The target is a single-stranded DNA-binding protein from the bacterial family Nocardiaceae, and the sequence shown may be only one domain of it. Proteins of this kind coat and protect exposed single strands of DNA.

Target: MAEAPDPDRENPAAYEVLSERDFALLVKDPDSAVGRKIVLFGVVTQFDAATGTRQFRADTGPIQLESAYAYNQNTAVEARDAALVADVVEDDVVKMYVEVGGSVSYDTQIGGRTTVPGVIVNMIEIVD

The site is mostly a face of β-strands. Its middle is largely nonpolar, with Ala76, Val77, Val104, Val116, Val119 and Ile120, alongside Gln55, Phe56 and Arg57. Acidic residues, Glu78, Glu99 and Asp107, sit among them, and a short glycine pair, Gly101 and Gly102, exposes its backbone. Loops at Met1 and at Ala49 to Thr51 border the site.

The binder is a 63-residue minibinder of three helices.

Starting design: QPPLSPDQLSPYEWFQLRLAIVLFGMPEESAAELREKYKDRPGVAARLEALIAEKDAREAARQ

Predicted starting complex, target first:
Amino acid sequence: MAEAPDPDRENPAAYEVLSERDFALLVKDPDSAVGRKIVLFGVVTQFDAATGTRQFRADTGPIQLESAYAYNQNTAVEARDAALVADVVEDDVVKMYVEVGGSVSYDTQIGGRTTVPGVIVNMIEIVD
Amino acid sequence: QPPLSPDQLSPYEWFQLRLAIVLFGMPEESAAELREKYKDRPGVAARLEALIAEKDAREAARQ
């Protein structure tokens, strides 16, 4: 995944803050944005034993919102290192510095396919 | 950029597959389809089985 050195991985200035429009375009085709460094905000919607120590689900957006319930983009998240998210729990509101990992597609029980963006977290803050 | 060998997926492809299997769950029919898709690529197939086993272990621990 990120075995090669990346001198900007832990540099916040290398991460783009997207407009709502640019984020919507990225979400339509996350595979075209693989490797881009962006800032995301969101609320952790599932982070438990079933998801693992560094994988979780979040609802996200490109700007910080006043209500956690306003985030509406279902996003698959993996922290680069479990230590980054050791203090993060379900319902936390977070600011994340992420690398876009592409599209995550899965089949539902009724035979439909759902696609969400996947991101890798390199830095994260719990925000109040 | 040279293509990956027939028995490889890119690191981003593994990331996407891992999250699909582990994070969102995978119906048994979907697991069978992935096994069939990669049956002739043993390196990919072996890592796929490890991911499915990890998913099963996490689900069993939740119970």

Helix 1 supplies most of the contacts, from Pro11 to Phe24. Helix 2 approaches the target's Asp107, and helix 3 reaches the Ala50 loop with Arg58 and Arg62. Nothing here was measured: the structures are modelled, and each effect is inferred by comparing how a structure prediction model rates the interfaces.

The first variant carries four mutations: F15W, Q16Y, L19Y and R58T. In the starting design, Phe15 lies in a pocket formed by the target's Met1, Glu78, Gly101, Gly118, Val119 and Ile120. Gln16 hydrogen-bonds to the backbone of Gly101, Leu19 covers Gln55, Ala76 and Val104, and Arg58 hydrogen-bonds to Gln55 and the backbone of Thr51. Together the mutations are expected to hurt badly, so the starting design remains the best so far. The model settles on no reliable placement, leaving no new contacts to read; three bulkier aromatics may simply crowd a close-fitting helix.

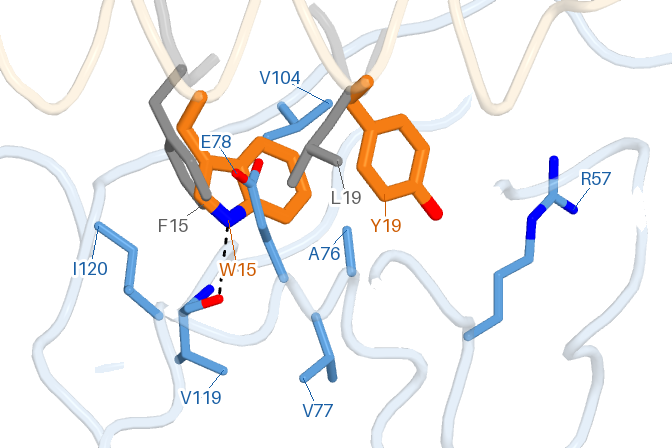
Close-up of F15W and L19Y, old side chains gray and new ones orange, with the target's Arg57, Ala76, Val77, Glu78, Val104, Val119 and Ile120 in blue. Dashes in these pictures mark polar contacts in a single prediction; a bond that most other predictions lack is treated as absent in the text.

The next variant pairs P11W with R18Y. Pro11 rests on the target's Met1, while Arg18 forms a salt bridge with Glu78 but also sits near Arg54, a like charge. This pair, too, is expected to hurt badly, and the best design so far is unchanged. Again the pose is unreliable. Two large aromatic rings added to the same helix may be hard to accommodate.

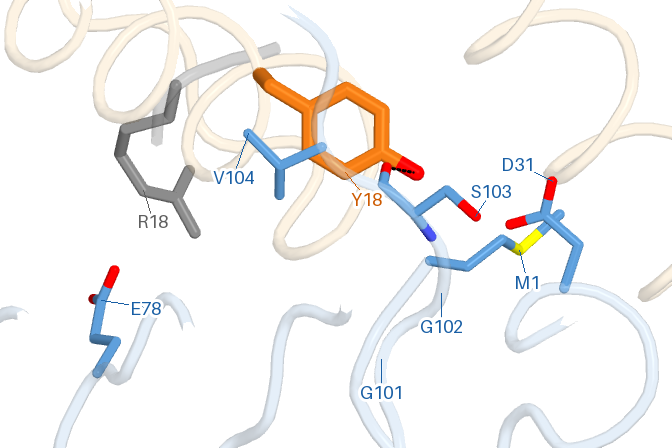
Close-up of R18Y, with the target's Met1, Asp31, Glu78, Gly101, Gly102, Ser103 and Val104.

Now R18S and S30E are combined. Arg18 has the contacts just described; Ser30, on helix 2, hydrogen-bonds to the target's Asp107. The pair is expected to help, and it becomes the best design so far. This is not obvious from the contacts: Ser18 touches nothing steadily, and Glu30 places a negative charge near Asp107. Elsewhere, Pro11 gains Ala2, Leu19 gains Val77 and Val22 gains Gln55, while Arg58 loses its bond to Gln55. Those small gains may contribute, but neither mutation can be credited alone.

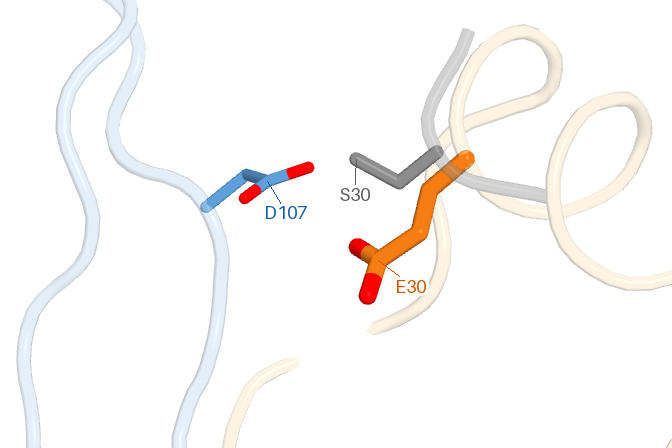
Close-up of S30E beside the target's Asp107.

On that design, L19S and V44I come together. Leu19 covers the target's Gln55, Ala76, Val77, Glu78 and Val104; Val44, on helix 3, has no steady contact. The variant is expected to help and is carried forward as the best design so far. Yet Ser19 keeps only Val104, Ile44 still touches nothing steadily, and Lys55 of the binder loses a hydrogen bond to the backbone of Ala50. Tyr12 gains Ile120, but the listed contacts do not really explain the result.

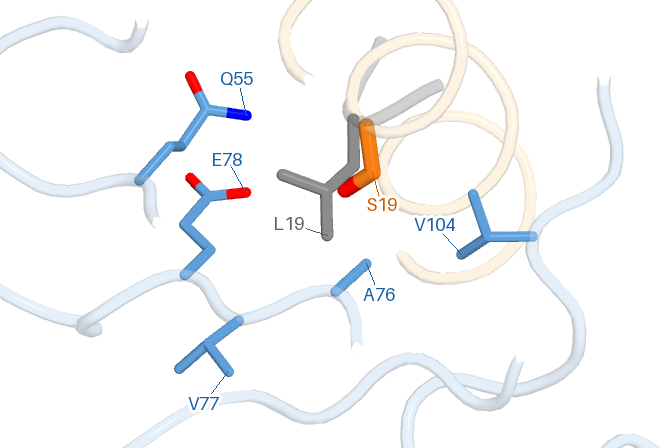
Close-up of L19S, with the target's Gln55, Ala76, Val77, Glu78 and Val104.

The following variant makes Q16R and E30S. Gln16 hydrogen-bonds to the backbone of the target's Gly101 and lies against Gly102; Glu30 is near Asp107. The combination is expected to hurt, so both positions stay as they were. Arg16 keeps the backbone bond and adds contact with Gly101 and Ser103, and Ser30 regains a hydrogen bond to Asp107. More contacts, then, do not guarantee a better prediction; arginine's greater length and charge may carry a cost here.

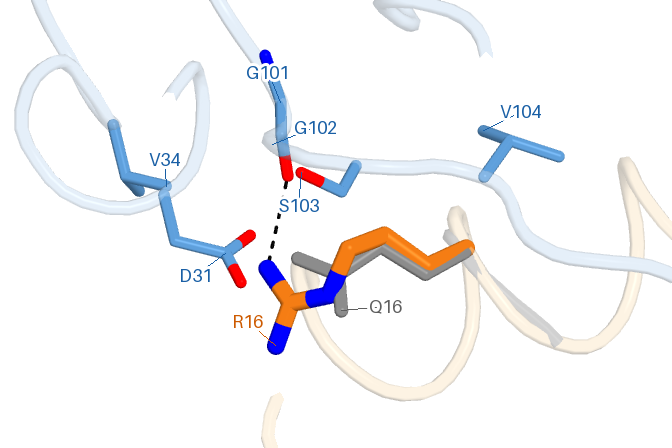
Close-up of Q16R, with the target's Asp31, Val34, Gly101, Gly102, Ser103 and Val104.

Four mutations follow: Y12H, Q16Y, F24L and E30W. The binder's Tyr12 spans the target's Val34, Glu99, Gly101 and Ile120 and hydrogen-bonds to Glu99. Phe24 covers Arg57, Val104, Tyr106 and Val116, while Gln16 and Glu30 are as before. The set is expected to hurt badly, leaving the best design so far in place. No trustworthy pose emerges. Histidine and leucine both offer less nonpolar surface than the aromatics they replace, a plausible loss.

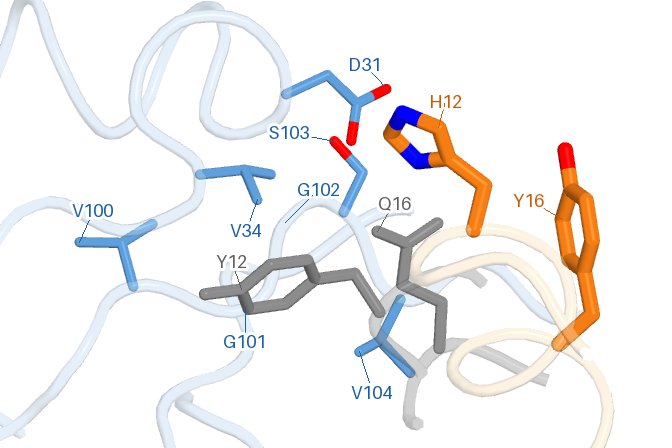
Close-up of Q16Y and Y12H, the variant laid onto the earlier design's pose, with the target's Asp31, Val34, Val100, Gly101, Gly102, Ser103 and Val104.

Helix 1 is altered at four places by Y12S, V22Y, L23W and F24V. Besides the contacts of Tyr12 and Phe24, this affects Val22, against the target's Thr51 and Gln55, and Leu23, which covers those two plus Phe56, Arg57 and Ala76. A large predicted loss results, and the variant is set aside. The placement is too uncertain to interpret, though two positions lose aromatic bulk while two others gain it, likely upsetting the fit.

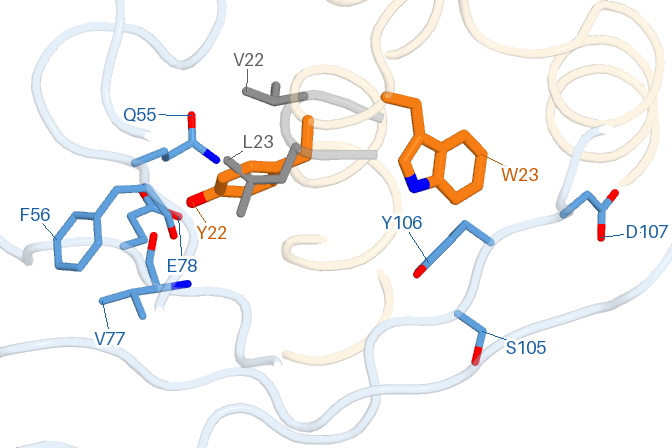
Close-up of L23W and V22Y, the variant laid onto the earlier design's pose, with the target's Gln55, Phe56, Val77, Glu78, Ser105, Tyr106 and Asp107.

Next come Q1E, S19R, F24M and R47W. Gln1 grazes the target's Glu3 and Ala4, Ser19 sits on Val104, Phe24 has its nonpolar cluster, and Arg47 makes no steady contact. Taken together, these are expected to hurt badly; the best design so far stands. With no dependable pose, the cause is open, but placing a long, charged arginine beside Val104 looks unfavorable.

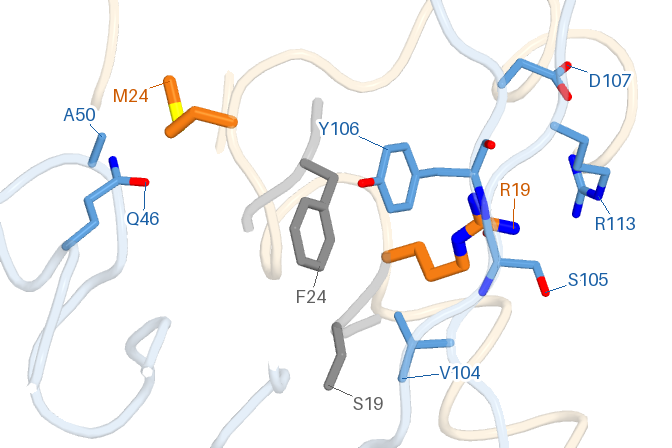
Close-up of F24M and S19R, the variant laid onto the earlier design's pose, with the target's Gln46, Ala50, Val104, Ser105, Tyr106, Asp107 and Arg113.

Another variant has P11M, Q16F, A20T and E30Q. Pro11 lies on the target's Ala2, Gln16 holds the Gly101 backbone, Ala20 grazes Val104, Ser105 and Tyr106, and Glu30 is near Asp107. This set is expected to hurt badly, and none of it is kept. The complex is not confidently placed. Phenylalanine has no polar group in its side chain to hold a backbone, so Q16F is one likely contributor.

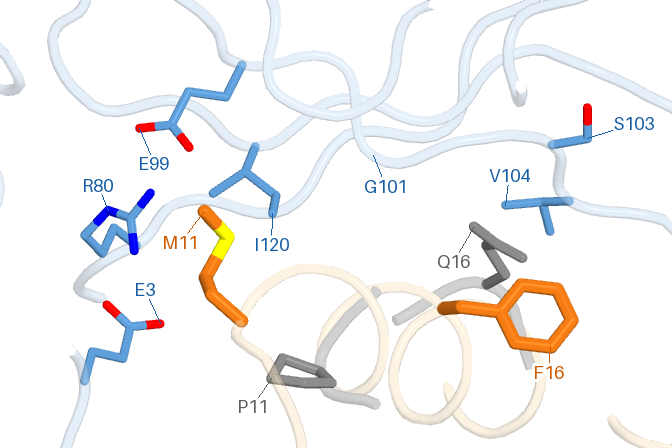
Close-up of Q16F and P11M, with the target's Glu3, Arg80, Glu99, Gly101, Ser103, Val104 and Ile120.

S19L and E30S restore two residues of the starting design in the present background. Ser19 touches the target's Val104, and Glu30 lies near Asp107. The reversal is expected to hurt badly, so Ser19 and Glu30 stay. Leu19 recovers Gln55 and Ala76 alongside Val104, and Ser30 bonds to Asp107 again. However, Val22 loses Thr51 and Gln55, and Tyr12 loses Ile120. Leucine's bulk may disturb its neighbors, though the two changes are not separated.

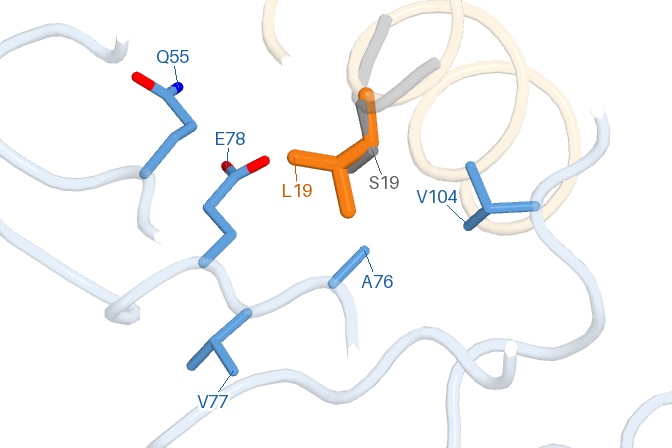
Close-up of S19L, with the target's Gln55, Ala76, Val77, Glu78 and Val104.

A subtler pair is A20V with F24Y. Ala20 only skims the target's Val104, Ser105 and Tyr106; Phe24 covers Arg57, Val104, Tyr106 and Val116. The pair is expected to hurt, and the best design so far keeps alanine and phenylalanine. Val20 still only skims the same residues. Tyr24 retains its contacts, adds Ala76 and hydrogen-bonds to Asn74, yet the added hydroxyl may be poorly suited to largely nonpolar surroundings.

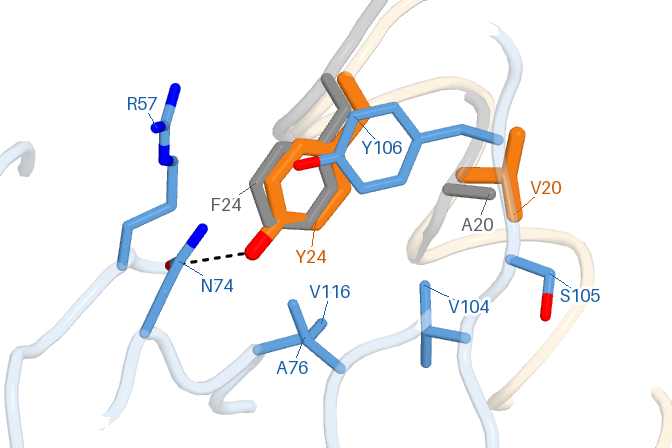
Close-up of F24Y and A20V, with the target's Arg57, Asn74, Ala76, Val104, Ser105, Tyr106 and Val116.

F15Q is joined by E59Q. Phe15 fills the pocket around the target's Met1, Glu78, Gly101, Gly118, Val119 and Ile120, and Glu59 grazes Ala50. The prediction is that these hurt, and neither is adopted. Gln15 hydrogen-bonds to the backbone of Val119 but keeps only Glu78, Gly118 and Ile120 as packing partners. A polar side chain probably suits this pocket less well than an aromatic ring.

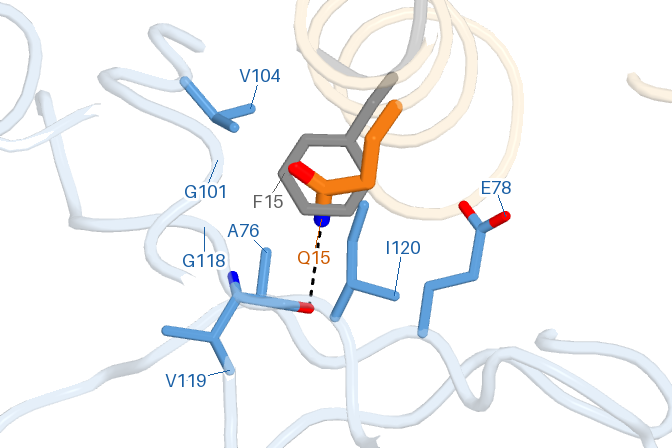
Close-up of F15Q, with the target's Ala76, Glu78, Gly101, Val104, Gly118, Val119 and Ile120.

Q16R returns, this time with V22A. Gln16 bonds to the target's Gly101 backbone, and Val22 sits against Thr51 and Gln55. The variant is expected to hurt, leaving the best design so far untouched. Arg16 again holds the backbone and spreads over Gly101, Gly102 and Ser103, whereas Ala22 retains only Gln55. The smaller side chain may give up useful nonpolar contact.

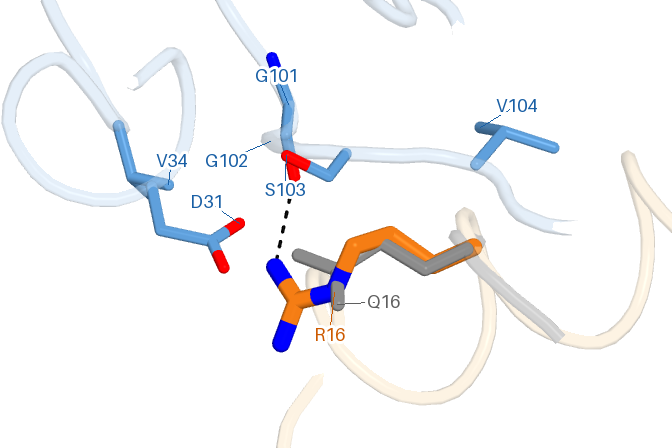
Close-up of Q16R, with the target's Asp31, Val34, Gly101, Gly102, Ser103 and Val104.

With Q1V and Q16N, the first residue and the Gly101 contact change together. Gln1 lightly meets the target's Glu3 and Ala4. The pair is expected to hurt badly, and the glutamines remain. Val1 loses its light contacts, but Asn16 still bonds to the Gly101 backbone and touches Gly102, Ser103 and Val104. The contacts therefore do not account for so large a drop.

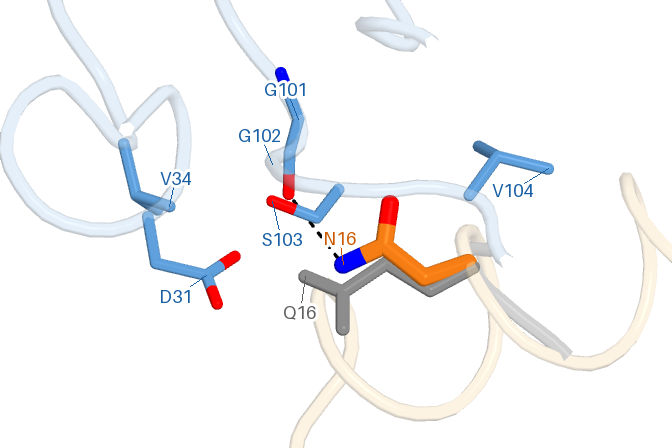
Close-up of Q16N, with the target's Asp31, Val34, Gly101, Gly102, Ser103 and Val104.

S19T and P27A make the next variant. Ser19 rests on the target's Val104, and Pro27, in the loop after helix 1, skims Asp107. This pair is expected to hurt; the best design so far is retained. Thr19 keeps Val104 and gains a hydrogen bond to Gln55, but Ala27 touches nothing steadily and Arg58 loses its bond to the Thr51 backbone. That lost bond may matter.

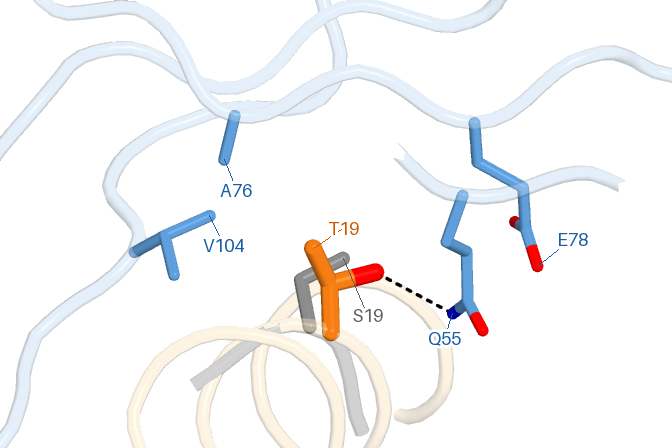
Close-up of S19T, with the target's Gln55, Ala76, Glu78 and Val104.

F24V appears again, now with R62W. Phe24 covers the target's Arg57, Val104, Tyr106 and Val116, and Arg62 lies over Ala49 and Ala50. The pair is expected to hurt badly and goes no further. No firm pose is available, but valine is smaller than phenylalanine and would likely cover less of the nonpolar cluster.

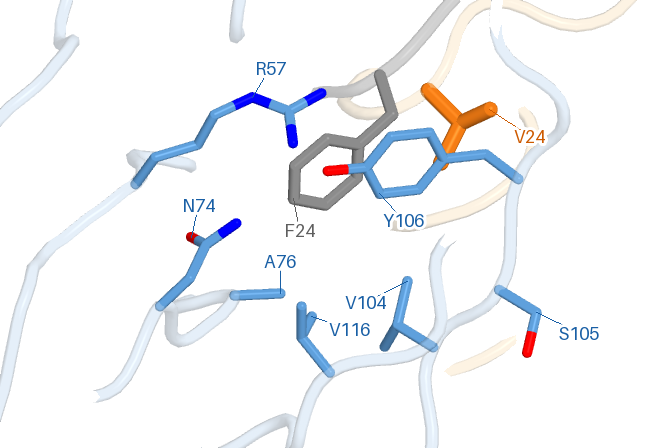
Close-up of F24V, with the target's Arg57, Asn74, Ala76, Val104, Ser105, Tyr106 and Val116.

Four changes away from the center come together: P27S, E29K, A31V and K55L. Pro27 skims the target's Asp107, while Glu29, Ala31 and Lys55 have no steady contact. The set is expected to help and becomes the best design so far. Ser27 still skims Asp107, Lys29 and Val31 remain without steady contacts, Leu55 only grazes Ala50, and Phe24 gains Asn74. So little changes at the interface that the reason stays unclear.

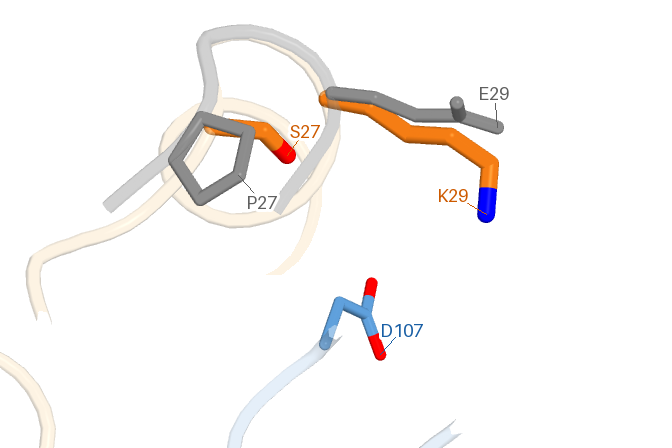
Close-up of P27S and E29K, with the target's Asp107.

On this design, Q16R, S27P, E30S and L55K are combined. Gln16 holds the target's Gly101 backbone; Glu30 now hydrogen-bonds to the backbone of Asp107 and forms a salt bridge with Arg113. Ser27 and Leu55 make only light contacts. The set is expected to hurt, so the best design so far stands. Arg16 reaches Gly101 through Val104, and Pro27 meets Asp107 more firmly, but Ser30 cannot form the salt bridge, and Val22 loses Thr51 and Gln55. The lost charge pairing is a plausible part of the cost.

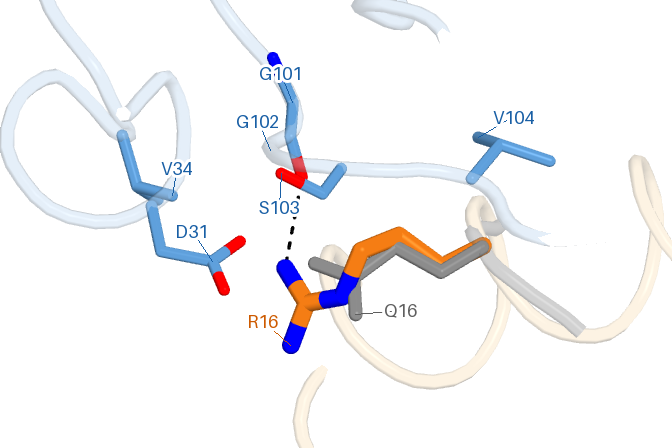
Close-up of Q16R, with the target's Asp31, Val34, Gly101, Gly102, Ser103 and Val104.

The best design overall therefore carries R18S, L19S, P27S, E29K, S30E, A31V, V44I and K55L, and it is predicted to be far better than the starting design.

Best design: QPPLSPDQLSPYEWFQLSSAIVLFGMSEKEVAELREKYKDRPGIAARLEALIAELDAREAARQ

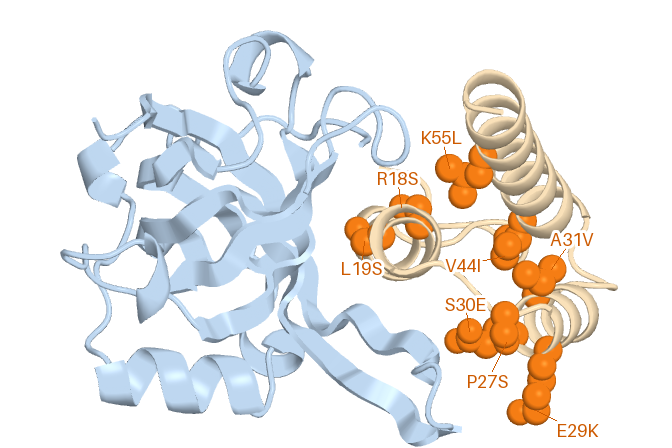
The whole final complex, target pale blue and binder pale orange, with the side chains that differ from the start as orange spheres.

What does this target want from a binder? The predictions favor a helix that sets aromatic side chains into its nonpolar patches: Phe15 near Val119 and Ile120, and Phe24 near Val104 and Val116. Tyr12 adds a hydrogen bond to Glu99, while Val22 and Leu23 cover the Gln55 region. At position 16, glutamine is favored for the Gly101 backbone; arginine, asparagine and aromatic replacements all came in losing sets. Serine is favored at 19 over leucine, threonine or arginine, for reasons the contacts leave open. Glutamate at 30 can pair with Arg113, and Arg58 on helix 3 can hold the backbone of the Ala50 loop.

What the predictions disfavor is shrinking the aromatics, adding polarity at 15 or 24, or enlarging helix 1 where it already fits closely. Because every variant combined mutations, these are tendencies, not isolated effects, and whether any of these designs binds remains unknown.